Designing a minibinder against a DUF971 domain-containing protein

The target is a DUF971 domain-containing protein from Actinomycetota, possibly a single domain of it, with this sequence: MAEVVDVTVDRQRSVSVVYDDGVTAAFALDELRRACPCAGCRGAREQGREPFSLPAGSPGPTITDAELVGAWGLSVRWSDGHEAGIYSWDAMRRWHDGLPA

The starting minibinder has this sequence: MSEFDFEFTIAENGSFTFRAPSSRFLAAMYRMFREIVKENPDADREEIQAEFRRRMRAKMEAEEAD

A model of the two together, with the target as the first chain:
Amino acid sequence: MAEVVDVTVDRQRSVSVVYDDGVTAAFALDELRRACPCAGCRGAREQGREPFSLPAGSPGPTITDAELVGAWGLSVRWSDGHEAGIYSWDAMRRWHDGLPA
Amino acid sequence: MSEFDFEFTIAENGSFTFRAPSSRFLAAMYRMFREIVKENPDADREEIQAEFRRRMRAKMEAEEAD
């Protein structure tokens, strides 16, 4: 289990997490939204489809709500109405390290 | 305050920073935040942050006394 010592959620720009080994994993919100681990989003990615669409002219997805889940992750509600996104500290570390989902 | 290196900041738009010595401590801080919100449904952000800091200080002092 990854140990996290800092969680910063900027609802307009990014999520960043600092692990106990000093590594910072920082994600732009569009990166994080595209990586959503829920079954629907995983299925879309496996089929080569975008898991979300945004209104024309939108600068990108933003966070409308975020909550820590236990000691292991973050639950995120997105501006496109998606709310099944639960991001574990382990998954975010793997993405930072370039490991496949 | 190096022995109690933690941070809790919530911005007006709901953006936040939680910093603590461990993931378990972060979870405990978040749970305390949620309890304060639930117990004080009419409190604004400033009131919630002040109460959080008060409870965290009391918790740290109790742990040091043990």

All structures and effects described here are computational predictions, evaluated at the binding interface rather than measured.

Does Ala20→Gly strengthen the binder's hold on the target? Yes, it is predicted to. Position 20 lies in the loop after the binder's second strand, and both alanine and glycine make a backbone hydrogen bond with target Val5. The new contact is elsewhere: binder Leu26 now also rests against target Asp6. Glycine's small size and flexibility may let the following helix settle closer. This mutant becomes the template, the best design so far, on which further mutants are built and against which they are judged.

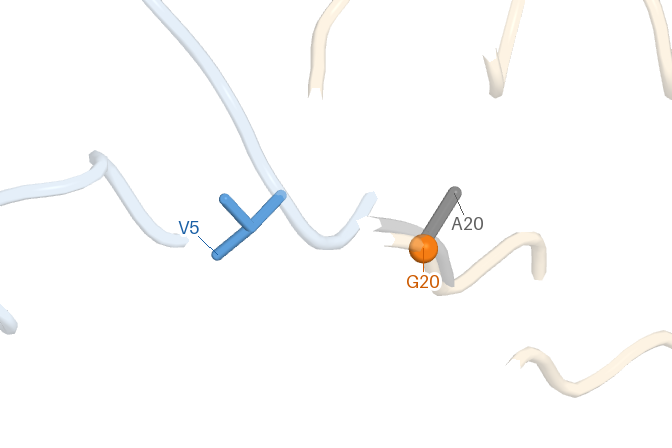
Ala20→Gly beside target Val5, with the old side chain in gray, the new one in orange and target residues in blue. Only one of the repeated predictions is pictured each time, with dashes for its possible hydrogen bonds; the text goes by what most predictions agree on, which may be fewer bonds.

Would Asn13→Asp with Tyr30→Ser compromise the hold? Probably not; predicted binding stays about the same. In a binder loop, Asn13 only grazes target Arg11 and Gln12, whereas aspartate makes a backbone hydrogen bond to Arg11 but brings its negative charge near target Asp10. On the first helix, Tyr30 lies against target Glu67 and Leu68, while serine touches Leu68 and hydrogen-bonds to its backbone. Salt bridges also appear from binder Arg19 to target Asp6 and from binder Arg34 to target Asp65. Gains and losses may cancel, and the template stays.

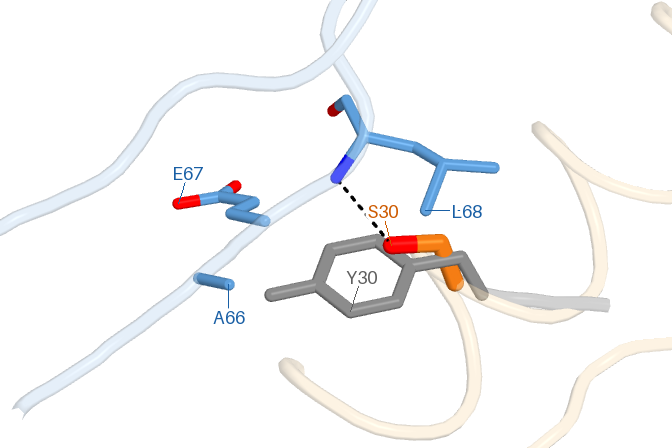
Tyr30→Ser with target Ala66, Glu67 and Leu68.

How does binding shift, if at all, with Leu26→Arg? It is predicted to fall sharply. Leu26, on the first helix, nestles against target Val4, Val5 and Asp6, and with arginine the binder has no reliable modelled position on the target. A long, charged side chain probably suits this largely hydrophobic spot poorly, even with an aspartate nearby.

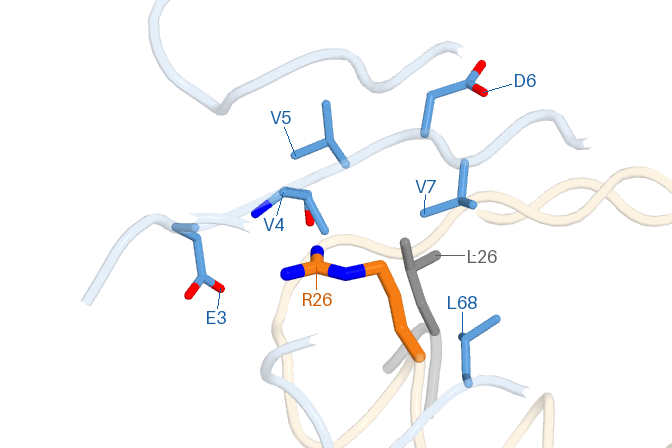
Leu26→Arg overlaid on the template's pose, near target Val4, Val5, Asp6 and Leu68.

Does Gly14→Val with Leu26→Glu weaken the interaction? Yes, greatly, in the prediction. In the template, Gly14 on the second strand makes a backbone hydrogen bond to target Arg11, and Leu26 covers the target's Val4 and Val5. The mutant cannot be placed with confidence. Either mutation could be responsible, although both charges tried at position 26 now accompany a large loss, which suggests a need for a nonpolar residue.

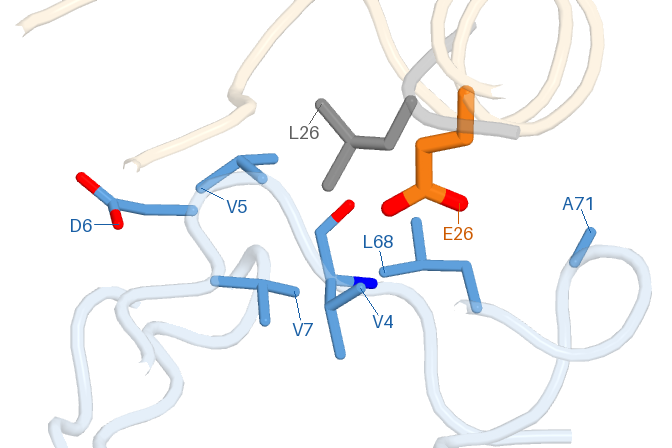
Leu26→Glu overlaid on the template's pose, near target Val4, Val5, Asp6 and Leu68.

Does Phe16→Trp with Arg45→Pro strengthen the hold? Yes, computed binding improves. Phe16, on the second strand, packs against target Val9, Ala66 and Leu68 and pairs its backbone with Val9. Tryptophan keeps all of this, reaches target Val7 and Leu74 as well, and hydrogen-bonds to the backbone of Ala66. Its larger ring seems to fill the hydrophobic pocket better while offering an NH group that phenylalanine lacks. Position 45, on the second helix, has no lasting target contact with either residue, so tryptophan is the likelier cause, though it is not tested alone. Both mutations enter the template.

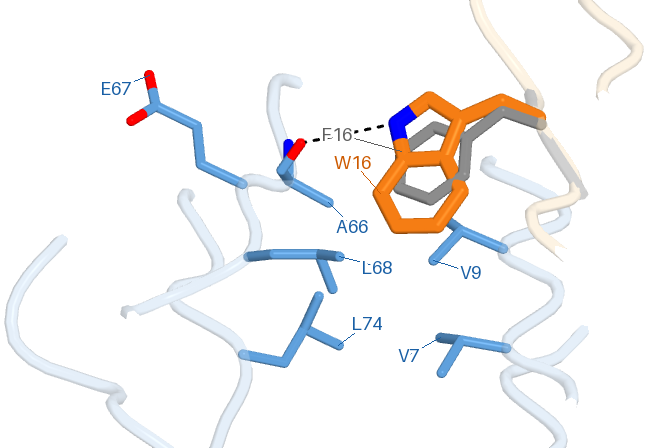
Phe16→Trp among target Val7, Val9, Ala66, Leu68 and Leu74.

Would Arg19→Val with Tyr30→Leu compromise the hold? Yes, the predicted loss is severe. Arg19, on the second strand, leans on target Asp6, and Tyr30 covers target Glu67 and Leu68, but the mutant yields no trustworthy bound arrangement. Both replacements remove groups able to hydrogen-bond near acidic target residues. That may matter, but their effects cannot be separated.

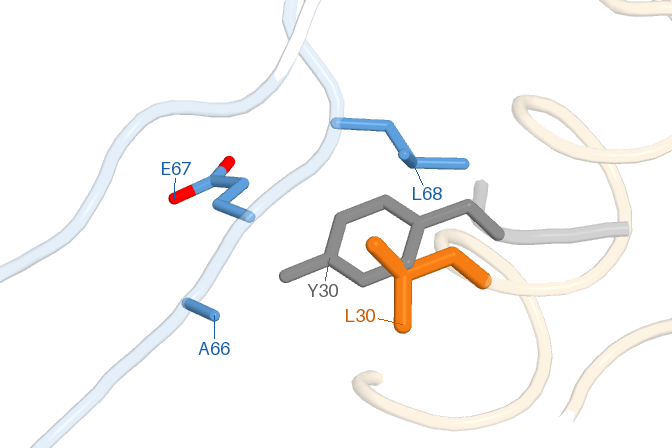
Tyr30→Leu with target Ala66, Glu67 and Leu68.

What happens to binding with Phe4→Tyr and Thr17→Arg? It is expected to stay roughly where it is. Position 4, in a binder loop, makes no steady target contact either way. On the second strand, Thr17 touches and hydrogen-bonds to target Thr8. Arginine still touches Thr8 but trades the hydrogen bond for a salt bridge with target Asp6, apparently an even exchange. Neither mutation is kept.

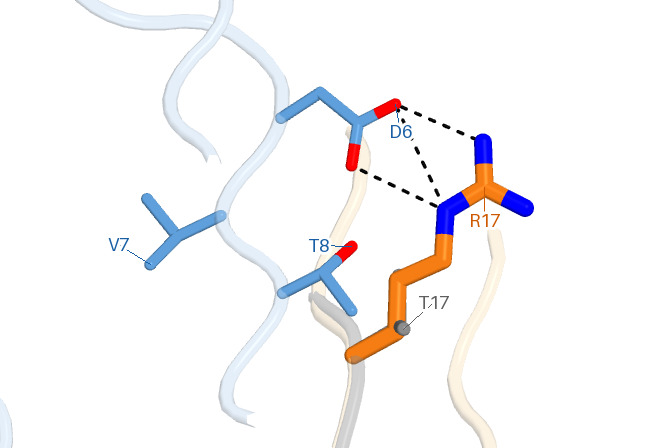
Thr17→Arg with target Asp6, Val7 and Thr8.

Does Glu47→Gln weaken the interaction? No, the modelled interaction is essentially unaffected. Neither residue at this second-helix position has a persistent contact with the target, so removing the charge probably changes little at the interface. The template keeps glutamate.

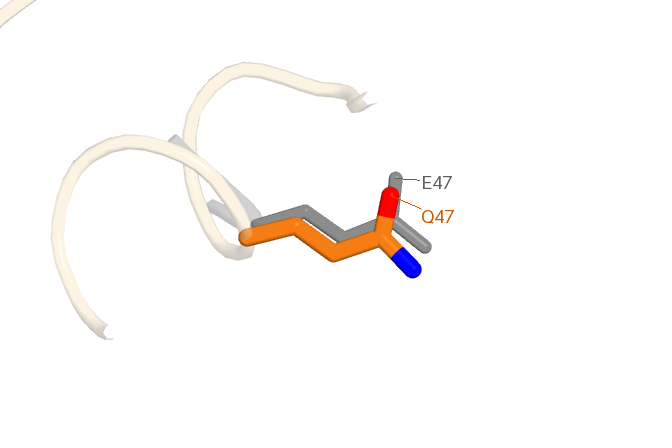
Glu47→Gln, with no target residue close enough to be drawn.

Does Gly14→Leu with Ala27→His strengthen the hold? No, predicted binding becomes much weaker. Leucine retains glycine's backbone hydrogen bond to target Arg11 and adds packing against it. On the first helix, Ala27 sits against target Ala71, whereas histidine touches target Gly70 instead. Losing the close fit to Ala71 could be costly, as could losing glycine's backbone freedom at position 14.

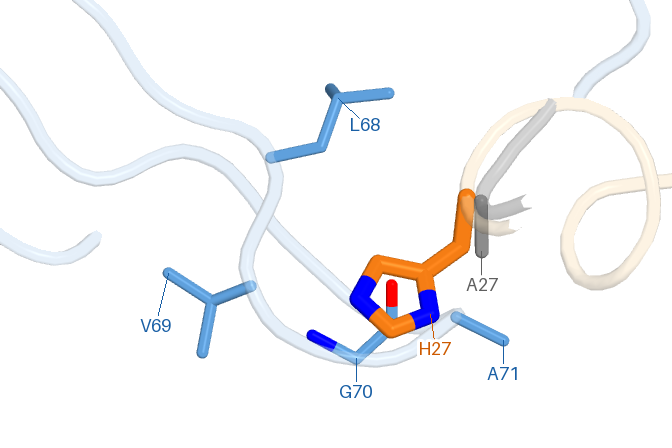
Ala27→His with target Leu68, Val69, Gly70 and Ala71.

Would Gly20→Glu with Tyr30→Gln compromise the hold? Yes, the prediction is far poorer. The template has Gly20 bonded to the backbone of target Val5 and Tyr30 against target Glu67 and Leu68, while the mutant's placement is too uncertain to read contacts from. Since even alanine does less well than glycine at position 20, glutamate is a reasonable suspect, but losing the tyrosine ring may contribute.

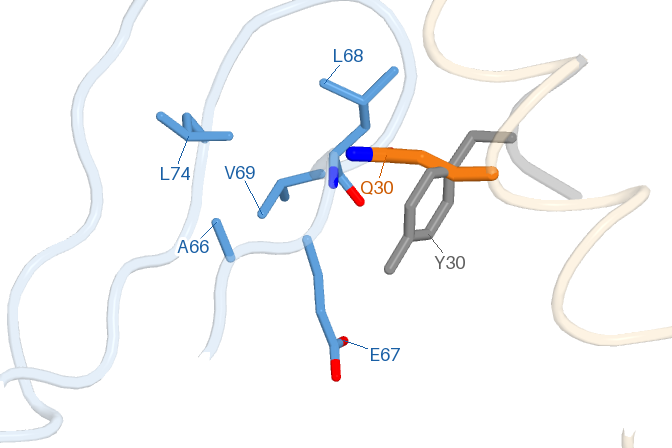
Tyr30→Gln overlaid on the template's pose, near target Ala66, Glu67 and Leu68.

How does binding shift with Pro21→Asp and Ala27→Ile? It shifts steeply downward in the model. At loop position 21, proline and aspartate both only brush target Val5. Isoleucine at 27 meets target Leu68 and Gly70 but gives up alanine's contact with Ala71, as histidine does. Its branched side chain may hold the helix out of place, though an effect of aspartate on the loop cannot be excluded.

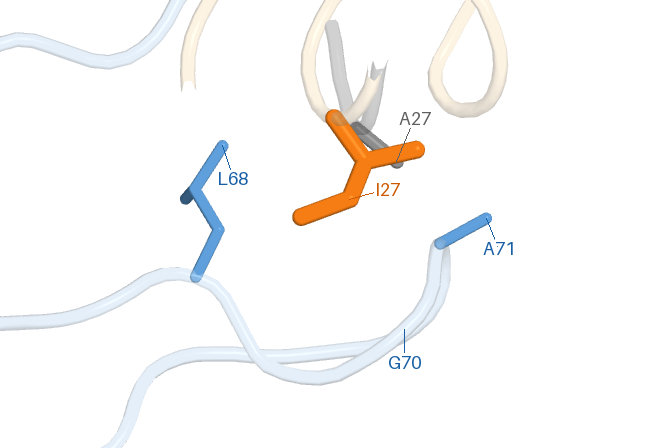
Ala27→Ile with target Leu68, Gly70 and Ala71.

Does Arg19→His with Ala27→Arg weaken the interaction? No, predicted binding is much the same. Where Arg19 packs against target Asp6, histidine hydrogen-bonds to Asp6 and to the backbone of target Val5. Arginine at 27 preserves the Ala71 contact and adds target Gly70. Size alone therefore seems not to be the problem at position 27, and a flexible chain that still reaches Ala71 may be acceptable. With no clear gain, the template stands.

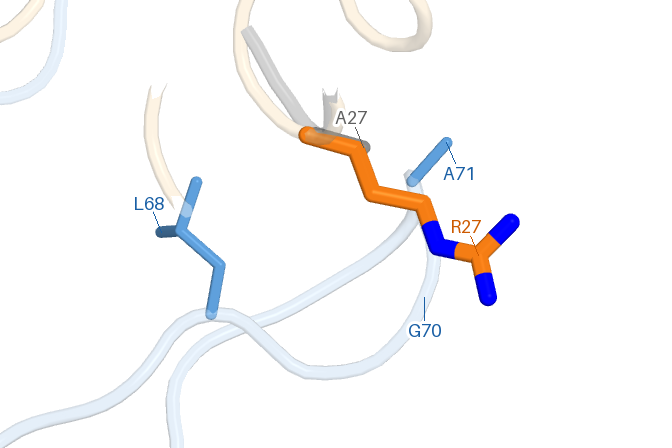
Ala27→Arg with target Leu68, Gly70 and Ala71.

Does Thr17→Ser with Phe18→Ile strengthen the hold? No, binding is computed to weaken. Serine keeps threonine's hydrogen bond and packing with target Thr8. Next along the strand, isoleucine keeps phenylalanine's backbone pairing with target Val7 and also packs against it. These contacts do not explain the decline; perhaps the phenylalanine ring supports the binder's own fold.

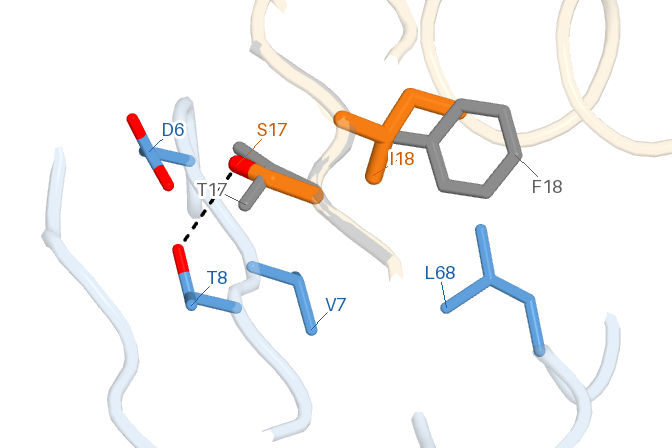
Thr17→Ser and Phe18→Ile with target Asp6, Val7, Thr8 and Leu68.

Would Gly14→Ser with Phe18→Met compromise the hold? Yes, a weaker hold is expected. Serine touches target Arg11 but loses glycine's backbone hydrogen bond to it, and methionine preserves the backbone pairing with target Val7. Every mutant replacing Gly14 or Phe18 has fared worse, hinting that both matter, although each carries a second mutation.

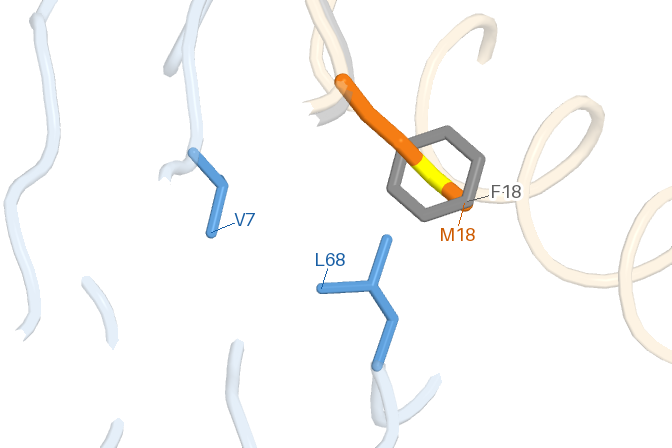
Phe18→Met with target Val7 and Leu68.

How does binding respond to Arg19→Val with Gly20→Ile? The predicted drop is large. Valine scarcely reaches target Val5 and Asp6, where arginine packs against Asp6. Isoleucine keeps the backbone bond with Val5 and adds packing there. Elsewhere, binder Leu26 leaves target Val4 and Val5, and binder Ser23 leaves target Ala71. Binder Phe18 and Leu26 now meet target Leu68, and binder Ser22 hydrogen-bonds to target Glu3, but these gains evidently do not compensate. Bulk at position 20 may displace the first helix, though valine at 19 has also appeared in an earlier large loss.

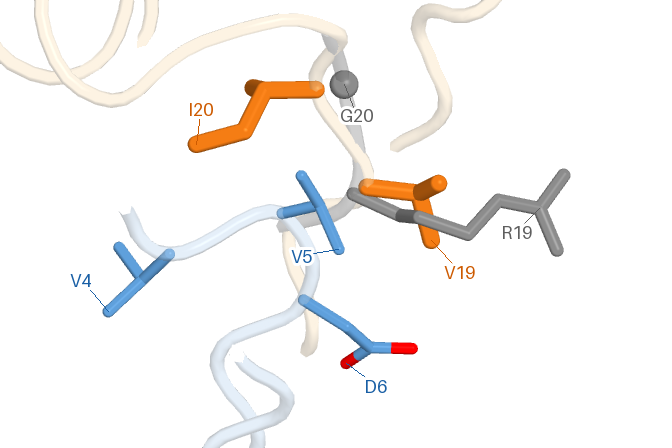
Arg19→Val and Gly20→Ile with target Val4, Val5 and Asp6.

Does Glu61→Ala weaken the interaction? No, the prediction hardly moves. This second-helix position makes no consistent target contact as glutamate or alanine, so there is probably little to gain or lose. The mutation is not retained.

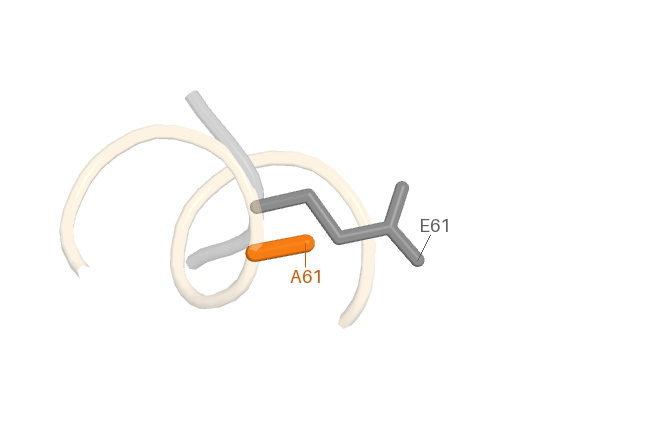
Glu61→Ala, with no target residue near enough to be shown.

Does Ser15→Lys with Arg19→Trp strengthen the hold? No, modelled binding is far weaker. Ser15, on the second strand, hydrogen-bonds to the backbone of target Arg11. Lysine loses that bond and lies against target Asp10 without forming a salt bridge. Tryptophan packs against target Asp6 as arginine does, but lacks the complementary charge. Either loss could account for the decline.

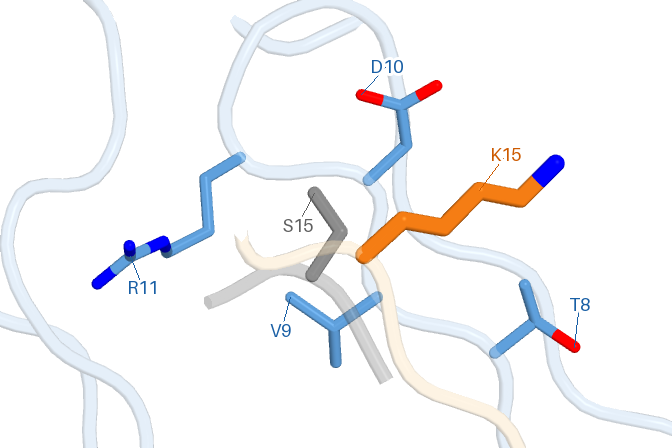
Ser15→Lys with target Thr8, Val9, Asp10 and Arg11.

Would Pro21→Arg compromise the hold? It seems unlikely; predicted binding stays level. Proline only skims target Val5, and arginine only skims target Glu3 and Val5, so this loop position appears peripheral. That casts more suspicion on isoleucine in the earlier Pro21→Asp and Ala27→Ile mutant, without settling the matter. The template keeps proline.

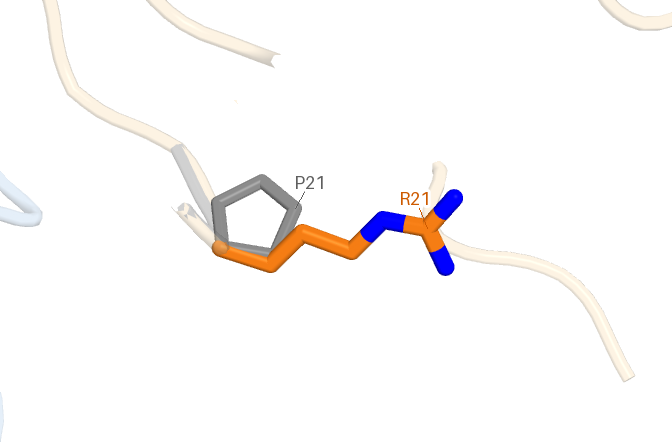
Pro21→Arg, with no target residue close enough to be drawn.

The best design overall carries Ala20→Gly, Phe16→Trp and Arg45→Pro. It is predicted to bind far better than the starting design, with a confidently modelled interface, and its sequence is: MSEFDFEFTIAENGSWTFRGPSSRFLAAMYRMFREIVKENPDADPEEIQAEFRRRMRAKMEAEEAD

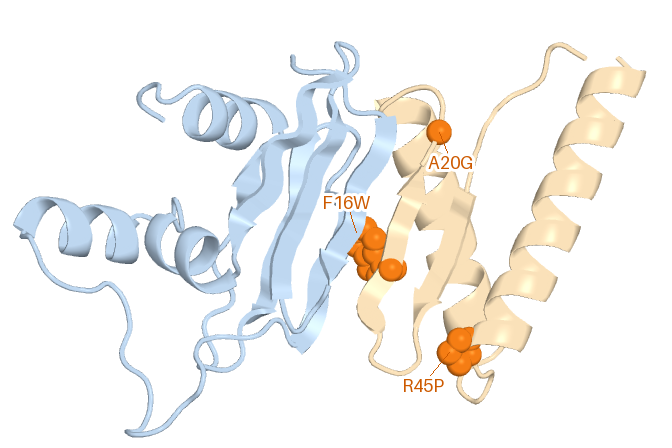
The final complex, with the target in pale blue, the binder in pale orange and the side chains that differ from the start as orange spheres.

For this target, the predictions favor a binder strand that pairs through backbone hydrogen bonds with target Val5, Val7 and Val9, using binder positions 20, 18 and 16. Position 16 appears best served by tryptophan, which fills the pocket of target Val7, Val9, Ala66, Leu68 and Leu74 and bonds to the Ala66 backbone. Glycine is favored at 20. Gly14 and Ser15, which hydrogen-bond to target Arg11, seem worth preserving, as does Phe18. Threonine or arginine can serve at 17, and arginine or histidine at 19, facing target Asp6.

On the first helix, the models favor hydrophobic Leu26 against target Val4 and Val5, a residue at 27 that keeps touching target Ala71, and Tyr30 against target Glu67 and Leu68, though serine is tolerated there in one pairing. Ser23 hydrogen-bonds to target Glu3 and Val4 but is never varied. The clearest thing to avoid is charge at 26. With less certainty, because the mutations come in pairs, the predictions also discourage larger residues at 14 and 20, lysine at 15, valine or tryptophan at 19, histidine or isoleucine at 27, and leucine or glutamine at 30. The single changes tried at 21, 47 and 61 make little predicted difference.